Substitutions in an antibody Fv against a Planktotalea frisia aldolase

The target was 2,4-dihydroxyhept-2-ene-1,7-dioic acid aldolase from Planktotalea frisia, and the sequence used may represent one domain of it.

Target sequence: MKAIASFPTHSANRYLAQLCDHFGRKIKAEHGDAKGSIEFSFGRCQLTASDSDLEILAQADDQTRLDQVIGILTSHLERFAFRENPFLDWQKIETNQPT

Its site comprised helical surface around H22 and F23 and from D67 to R83, together with loops carrying F42 and N85 to L88. The binder was an antibody Fv, numbered sequentially along each chain. Residues labelled heavy-chain or light-chain are the binder's, as are all substitutions, and the rest are the target's.

Starting design: VH: QVQLQQPGTDLVKPGASVKLSCKASGYSIIQFNLHWVKQRPGQGLEWIGNIHPYDDYINQNEKFKNKATLTVDKSSSTAYMHLSSLTSEDSAVYYCAIKYQGILYWGQGTTLTVSS VL: DIVMTQSQKFMSTSVGDRVSVTCKASQNINDNLAWYQQKPGQSPKALIYSATRRHSGVPDRFTGSGSGTDFTLTISDVQSEDLTEYFCEQYYDLPLTFGGGTKLEIK

Backbone model:
Amino acid sequence: MKAIASFPTHSANRYLAQLCDHFGRKIKAEHGDAKGSIEFSFGRCQLTASDSDLEILAQADDQTRLDQVIGILTSHLERFAFRENPFLDWQKIETNQPT
Amino acid sequence: QVQLQQPGTDLVKPGASVKLSCKASGYSIIQFNLHWVKQRPGQGLEWIGNIHPYDDYINQNEKFKNKATLTVDKSSSTAYMHLSSLTSEDSAVYYCAIKYQGILYWGQGTTLTVSS
Amino acid sequence: DIVMTQSQKFMSTSVGDRVSVTCKASQNINDNLAWYQQKPGQSPKALIYSATRRHSGVPDRFTGSGSGTDFTLTISDVQSEDLTEYFCEQYYDLPLTFGGGTKLEIK
């Protein structure tokens, strides 16, 4: 199961690095070239920074675990980007099977 | 549904300590910052502090640094606030709340009465 | 600490009226402001976040406006259940701080 959100900001790469560095103290997390990844025990995420946007793709095996990934990422971004009042409108990604 | 369950009342004597509880249900407690707020009748609301249960990161209002201690027991999904050296000034309703995207979601509140 | 001031402690209004509750910050807080409703004996409930955005399930008659230091909660077509207390919260900086509250009463 997957969900995606974006946060408009001119500091996207800084927040990406903060998130990856923060979690990387205890779990597998890495970043470079305006991209990052974090591997939780209950799921994972991928982050992509542009000049004006931070995009986060969350992924887990079930809805309960996906909600944990979403919640932790959202609440930590709110802490790091406190003064920017971030809002993440998480959207489920539907899988379209190629035929 | 997110729910924060608090005991309704507690009665304690001056000079004692109390440990107020806040049990989370309907979500995983590690997802959000958990805040504590004091409300006295006819007086405003005062933020005591918060704790993030995932990394145990604490922010605390300077006014309460020698009064309140915040902890979480992840295994029981319960946040705690320990209040020490109680006086009549500590009689209040104490709320726990989680914050998600600009909104506080409040527990029921515990009415603490400090009386001789 | 950022001081949030609601200068009117009580306001009289009538069902069907339009009323505005004000909140002033002691410094610029951008749009990091929420409004809460609290009925007697109940915990607060969110109305507005980010100064102007309505929380899910909040009726359209509640609107938030303002930015920076001056903020307003406007209730159009006041209903009897709206005759209760309202307070603002800033979340621009820690400690989080709240307005003193404004109680709406029947005229």
């Amino acid at each position: 199961m997957k969900a995606i959100a974006s946060f408009p900001t001119h500091s996207a790469n800084r927040y990406l690095a903060q998130l990856c560095d923060h979690f990387g103290r205890k779990i597998k997390a890495e970043h470079g070239d305006a991209k990052g990844s974090i591997e939780f025990s209950f799921g994972r995420c991928q982050l992509t920074a542009s000049d004006s946007d931070l995009e986060i793709l969350a992924q887990a095996d079930d809805q309960t675990r996906l909600d944990q990934v979403i919640g932790i990422l959202t609440s930590h971004l709110e802490r790091f980007a406190f003064r920017e009042n971030p809002f993440l409108d998480w959207q489920k990604i539907e899988t379209n099977q190629p035929t | 549904q997110v729910q924060l369950q608090q005991p309704g009342t507690d009665l304690v004597k001056p000079g004692a300590s109390v440990k107020l509880s806040c049990k989370a249900s309907g979500y995983s407690i590690i997802q959000f910052n958990l805040h504590w707020v004091k409300q006295r009748p006819g007086q405003g609301l005062e933020w005591i502090g918060n704790i993030h249960p995932y990394d145990d990161y604490i922010n605390q209002n300077e006014k309460f640094k020698n009064k309140a201690t915040l902890t979480v027991d992840k295994s029981s999904s319960t946040a705690y606030m320990h209040l020490s050296s109680l006086t009549s000034e500590d009689s209040a309703v104490y709320y726990c709340a989680i914050k998600y995207q600009g909104i506080l979601y409040w527990g029921q509140g515990t009415t603490l009465t400090v009386s001789s | 600490d950022i001081v949030m001031t609601q200068s009117q402690k009580f306001m009289s209004t009538s069902v069907g009226d339009r009323v505005s509750v004000t909140c002033k910050a002691s410094q610029n807080i951008n749009d990091n402001l929420a409004w809460y409703q609290q009925k007697p004996g109940q915990s607060p409930k969110a109305l507005i976040y980010s100064a102007t955005r309505r929380h899910s399930g909040v009726p359209d008659r509640f609107t938030g406006s303002g930015s920076g230091t001056d903020f307003t909660l406007t209730i159009s077509d006041v209903q009897s259940e709206d005759l209760t207390e309202y307070f603002c919260e800033q979340y621009y900086d820690l400690p989080l701080t709240f307005g003193g509250g404004t109680k709406l009463e029947i005229k």

All structures, and all judgments of whether binding rose, fell or held, came from computation rather than measurement. Each candidate was compared with its parent, the best design up to that point.

The first candidate combined heavy-chain H52T and Q101I with light-chain Y92K. The histidine had hydrogen-bonded to S75 and touched H76, the glutamine had engaged T74, E78, F87 and L88, and the tyrosine had hydrogen-bonded to R83. In simulations, this variant bound far less favorably than the parent. No reliable pose emerged, so the loss could not be traced, although three hydrogen-bonding side chains had been replaced at once.

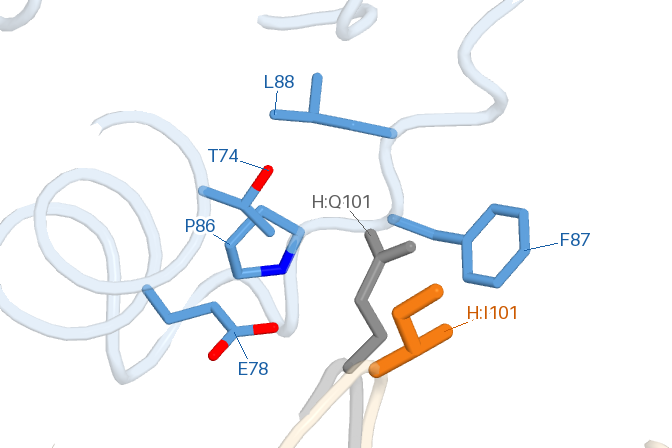
Heavy-chain Q101I overlaid on the parent's pose near T74, E78, F87 and L88, with the old side chain gray, the new one orange and target residues blue. Throughout, dashed lines are the polar contacts of just the one model drawn; some don't hold up in repeat predictions, and the text doesn't count them.

Heavy-chain Y54W replaced a CDR-H2 tyrosine that lay against F23, F40, I72 and H76. Predicted binding was stronger than the parent's, and the substitution was kept. Tryptophan gave up F40 but reached H22, K26 and I27 and made a backbone hydrogen bond to K26. Engaging this side of the patch apparently outweighed a few contacts lost nearby.

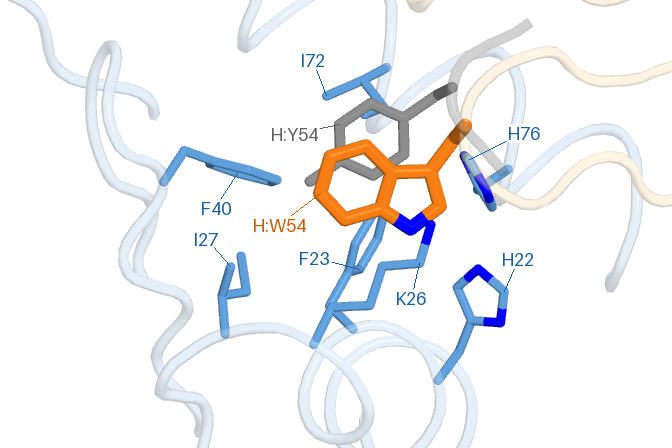
Heavy-chain Y54W among H22, F23, K26, I27, F40, I72 and H76.

Heavy-chain D55Y was next tested with light-chain D31Q and R53M. The heavy-chain aspartate had touched H22 and formed a salt bridge with R79, the light-chain aspartate had hydrogen-bonded to N85, and the arginine had only grazed F87. The calculations placed this candidate far below the parent. It had no dependable pose, and the missing salt bridge was one possible cause.

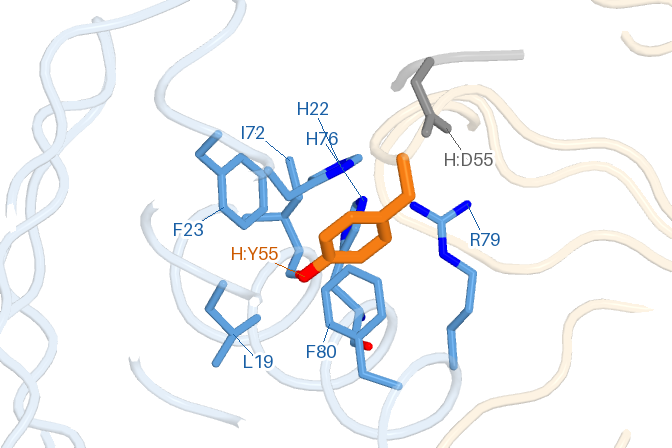
Heavy-chain D55Y overlaid on the parent's pose near H22, F23, H76 and R79.

Another candidate paired heavy-chain H52Y, at the histidine contacting S75 and H76, with heavy-chain G102R, at a CDR-H3 glycine that scarcely reached E78. Together they produced a predicted gain in binding, and both were carried forward. Tyrosine lay against H76 and R79, while arginine rested on N85 and F87 and hydrogen-bonded to the N85 backbone. The long side chain plausibly added a hold on the loop that glycine could not offer, but neither substitution was tested alone.

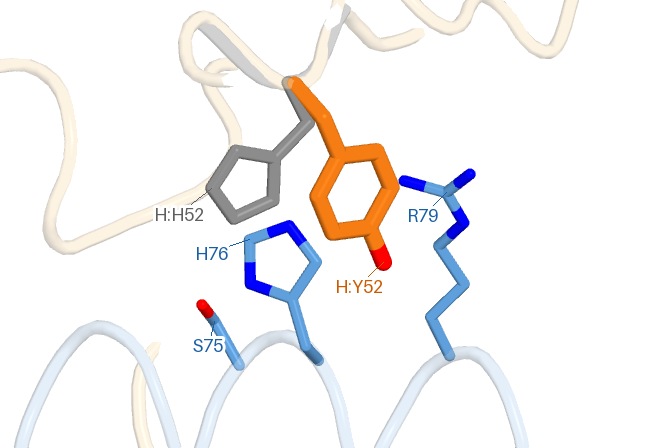
Heavy-chain H52Y beside S75, H76 and R79.

Heavy-chain D55Y was then made by itself, replacing the aspartate that met H22 and R79. The modelled variant bound far less favorably than the parent. Again no reliable pose was found. Lost charge pairing or added bulk could have been responsible, and this substitution alone might have accounted for the earlier triple's result.

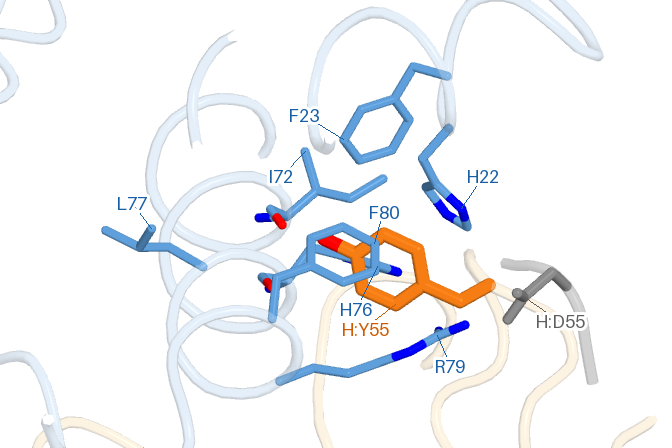
Heavy-chain D55Y overlaid on the parent's pose near H22, H76, R79 and F80.

Heavy-chain Y52Q removed the ring lying against H76 and R79. Predicted binding was about equivalent, and the parent was retained. Glutamine hydrogen-bonded to S75, H76 and R79, suggesting that a neutral polar side chain could substitute for aromatic packing here.

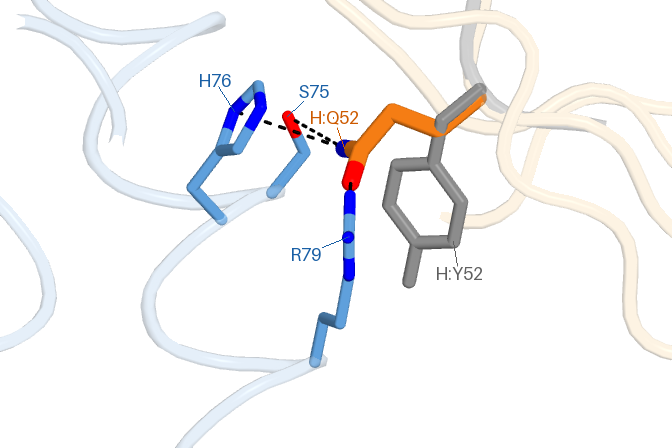
Heavy-chain Y52Q beside S75, H76 and R79.

Heavy-chain Y52E put an acid in place of the same tyrosine. The computed ranking placed it far below the parent. Glutamate formed a salt bridge with R79, but heavy-chain Q31 lost its backbone hydrogen bond to S75, and heavy-chain W54 lost its contact with H22 and its bond to K26. Since the similarly shaped glutamine was tolerated, charge was the likely problem, perhaps because heavy-chain D55 already paired with R79.

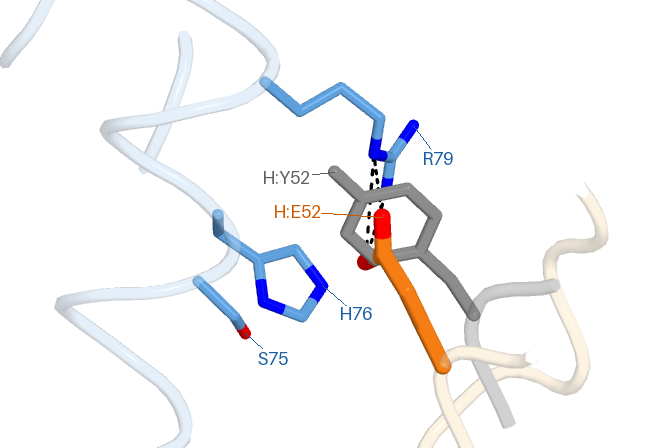
Heavy-chain Y52E beside S75, H76 and R79.

Heavy-chain Y52E was also combined with light-chain Y92R, at a CDR-L3 tyrosine whose backbone hydrogen-bonded to R83. Introduced into the parent, the pair produced a large predicted loss. Glutamate again paired with R79, the same neighboring contacts disappeared, and the new arginine only brushed F82 and R83. The glutamate was probably enough to explain the result.

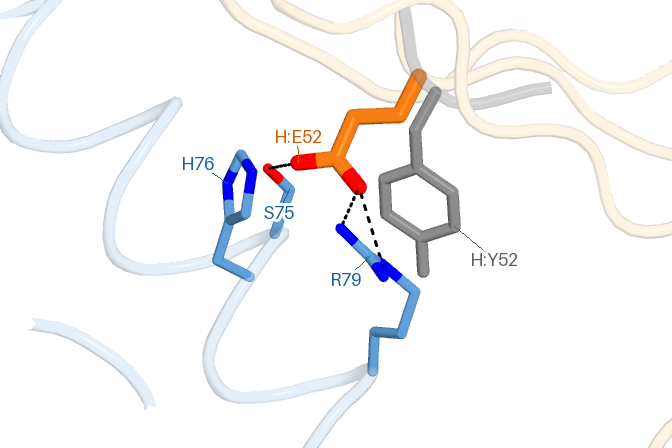
Heavy-chain Y52E, from the double substitution, with S75, H76 and R79.

Heavy-chain W54Q replaced the tryptophan spanning H22, F23, K26, I27, I72 and H76. In simulations it bound about as favorably as the parent, which stayed in place. Glutamine touched H22, F23 and H76 and hydrogen-bonded to H22. A large ring therefore seemed dispensable, and reaching H22, which the original tyrosine had not done, may have mattered more.

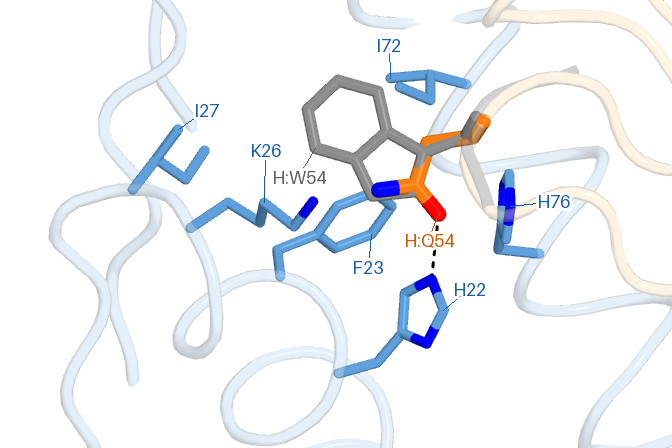
Heavy-chain W54Q among H22, F23, K26, I27, I72 and H76.

Light-chain Y49R changed a framework tyrosine resting on F87. Predicted binding was essentially unchanged, and the substitution was not adopted. Arginine also lay against F87, so its long chain and flat tip apparently served as well as a ring.

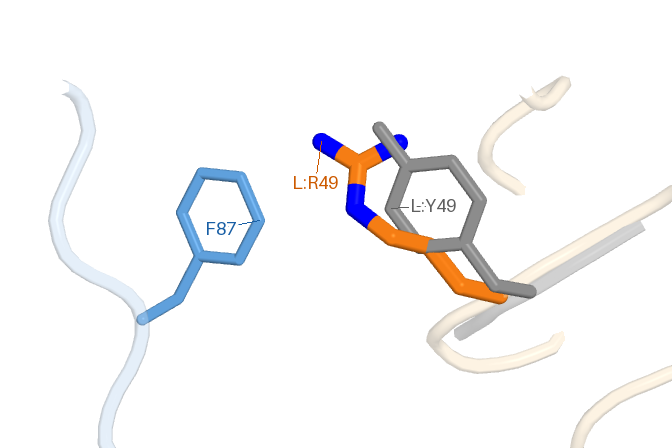
Light-chain Y49R beside F87.

Heavy-chain D55N exchanged the aspartate beside H22 and R79 for its neutral amide. The calculations ranked it far below the parent. It yielded no reliable pose. Because asparagine preserved size, this result and that of tyrosine pointed to the negative charge as the essential feature.

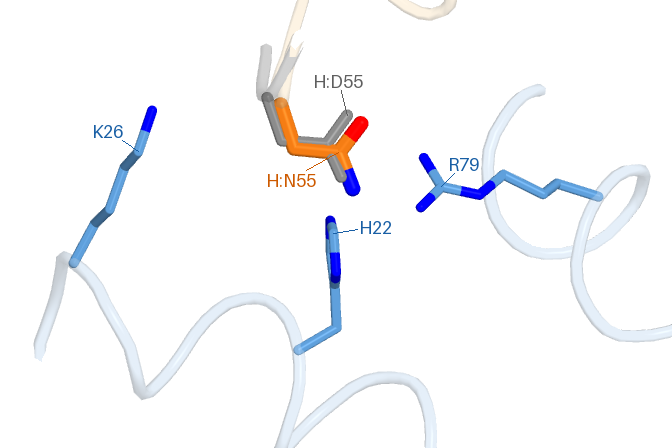
Heavy-chain D55N overlaid on the parent's pose near H22, K26 and R79.

Heavy-chain S28R, Q31M and Y100L came together. In CDR-H1, the serine had touched Q68, and the glutamine had touched Q68 and G71 and hydrogen-bonded to D67 and S75. The CDR-H3 tyrosine had rested on T74. The combination produced a predicted gain and became the parent. Arginine added contact with F42 and a backbone hydrogen bond to Q68, methionine lost the D67 bond but reached I72, and leucine stayed on T74. Fuller coverage of the hydrophobic F42 and I72 was a plausible reason, though no single substitution could be credited.

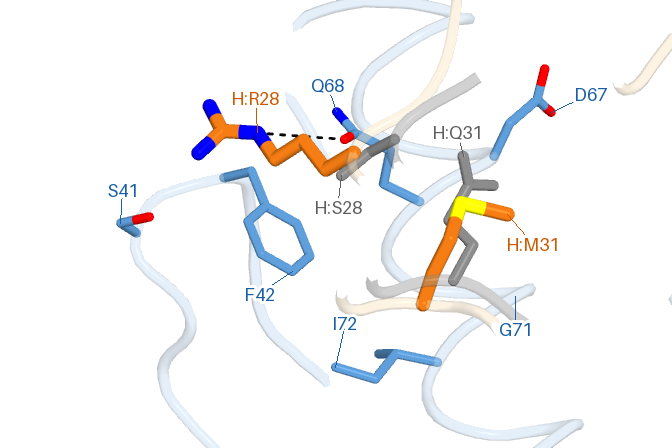
Heavy-chain Q31M and S28R near F42, D67, Q68, G71 and I72.

Heavy-chain Y27R replaced a tyrosine lying against D67 and Q68. The modelled variant bound less favorably than the parent. Arginine formed a salt bridge with D67 but left Q68, and heavy-chain R28 lost its backbone hydrogen bond there. The ring may have helped position CDR-H1 in a way the ion pair could not.

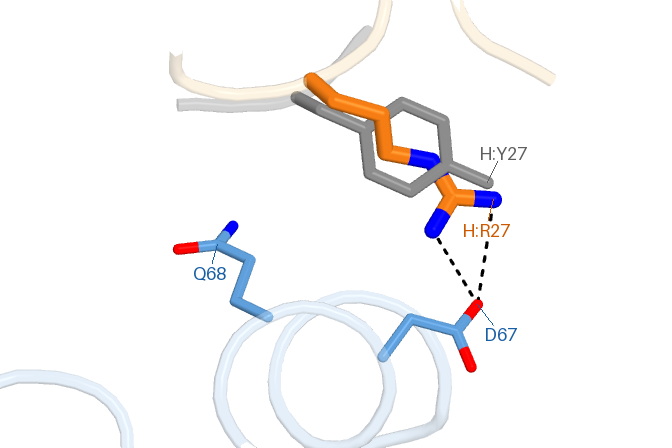
Heavy-chain Y27R beside D67 and Q68.

Heavy-chain F32Y, Y57N and R102L altered a phenylalanine that only skimmed S75, a tyrosine resting on R79, and the arginine holding N85 and F87. Predicted binding was far weaker than the parent's. Without a dependable pose the cause remained unclear, although leucine could not have reproduced arginine's side-chain hydrogen bonding.

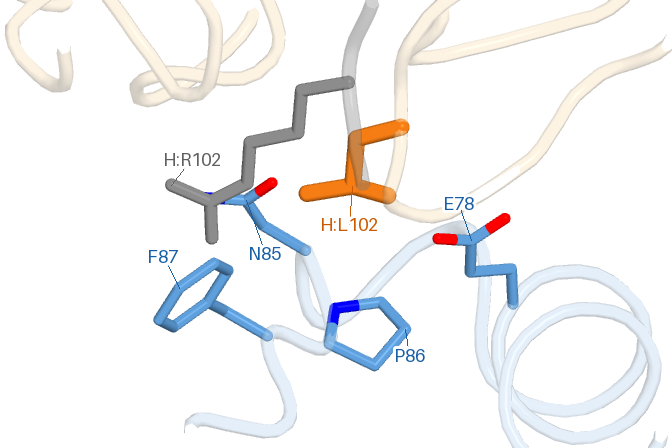
Heavy-chain R102L near E78, N85, P86 and F87.

Heavy-chain Y52L and L100S changed the tyrosine against S75, H76 and R79 and the leucine against T74. The computed ranking placed the pair far below the parent. The new leucine kept all three neighbors, but serine made no lasting contact, and heavy-chain R28 came away from F42 and Q68. Lost packing on T74 or lost polarity at heavy-chain position 52 may have shifted the interface, and the two could not be separated.

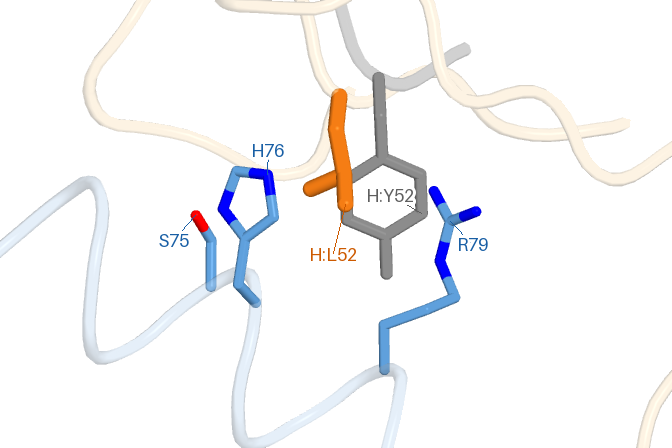
Heavy-chain Y52L beside S75, H76 and R79.

The best design overall carried heavy-chain S28R, Q31M, H52Y, Y54W, Y100L and G102R, with the light chain unchanged. It was predicted to bind far better than the starting design, through a confidently modelled interface.

Final design: VH: QVQLQQPGTDLVKPGASVKLSCKASGYRIIMFNLHWVKQRPGQGLEWIGNIYPWDDYINQNEKFKNKATLTVDKSSSTAYMHLSSLTSEDSAVYYCAIKLQRILYWGQGTTLTVSS VL: DIVMTQSQKFMSTSVGDRVSVTCKASQNINDNLAWYQQKPGQSPKALIYSATRRHSGVPDRFTGSGSGTDFTLTISDVQSEDLTEYFCEQYYDLPLTFGGGTKLEIK

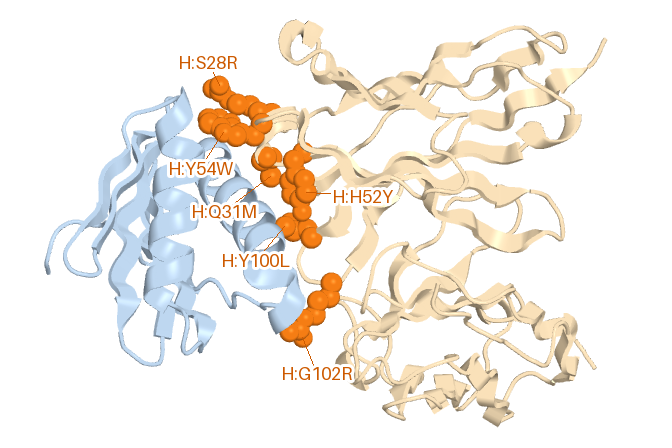
The whole final complex, with the target pale blue, the binder pale orange and side chains that differ from the start shown as orange spheres.

The predictions most clearly favored keeping heavy-chain D55 opposite R79, with neutral tyrosine or glutamine at heavy-chain position 52 and tryptophan or glutamine at 54, reaching H22 and F23. They preferred tyrosine to arginine at heavy-chain 27. With support only from combined substitutions, they also favored heavy-chain R28 and M31 over F42, Q68 and I72, heavy-chain L100 on T74, and heavy-chain Q101 and R102 along the N85 to L88 loop. Light-chain position 49 accepted tyrosine or arginine against F87. The predictions argued against neutralizing heavy-chain D55, placing a second acid at heavy-chain 52, or pursuing a new salt bridge at the expense of neighboring packing and backbone hydrogen bonds.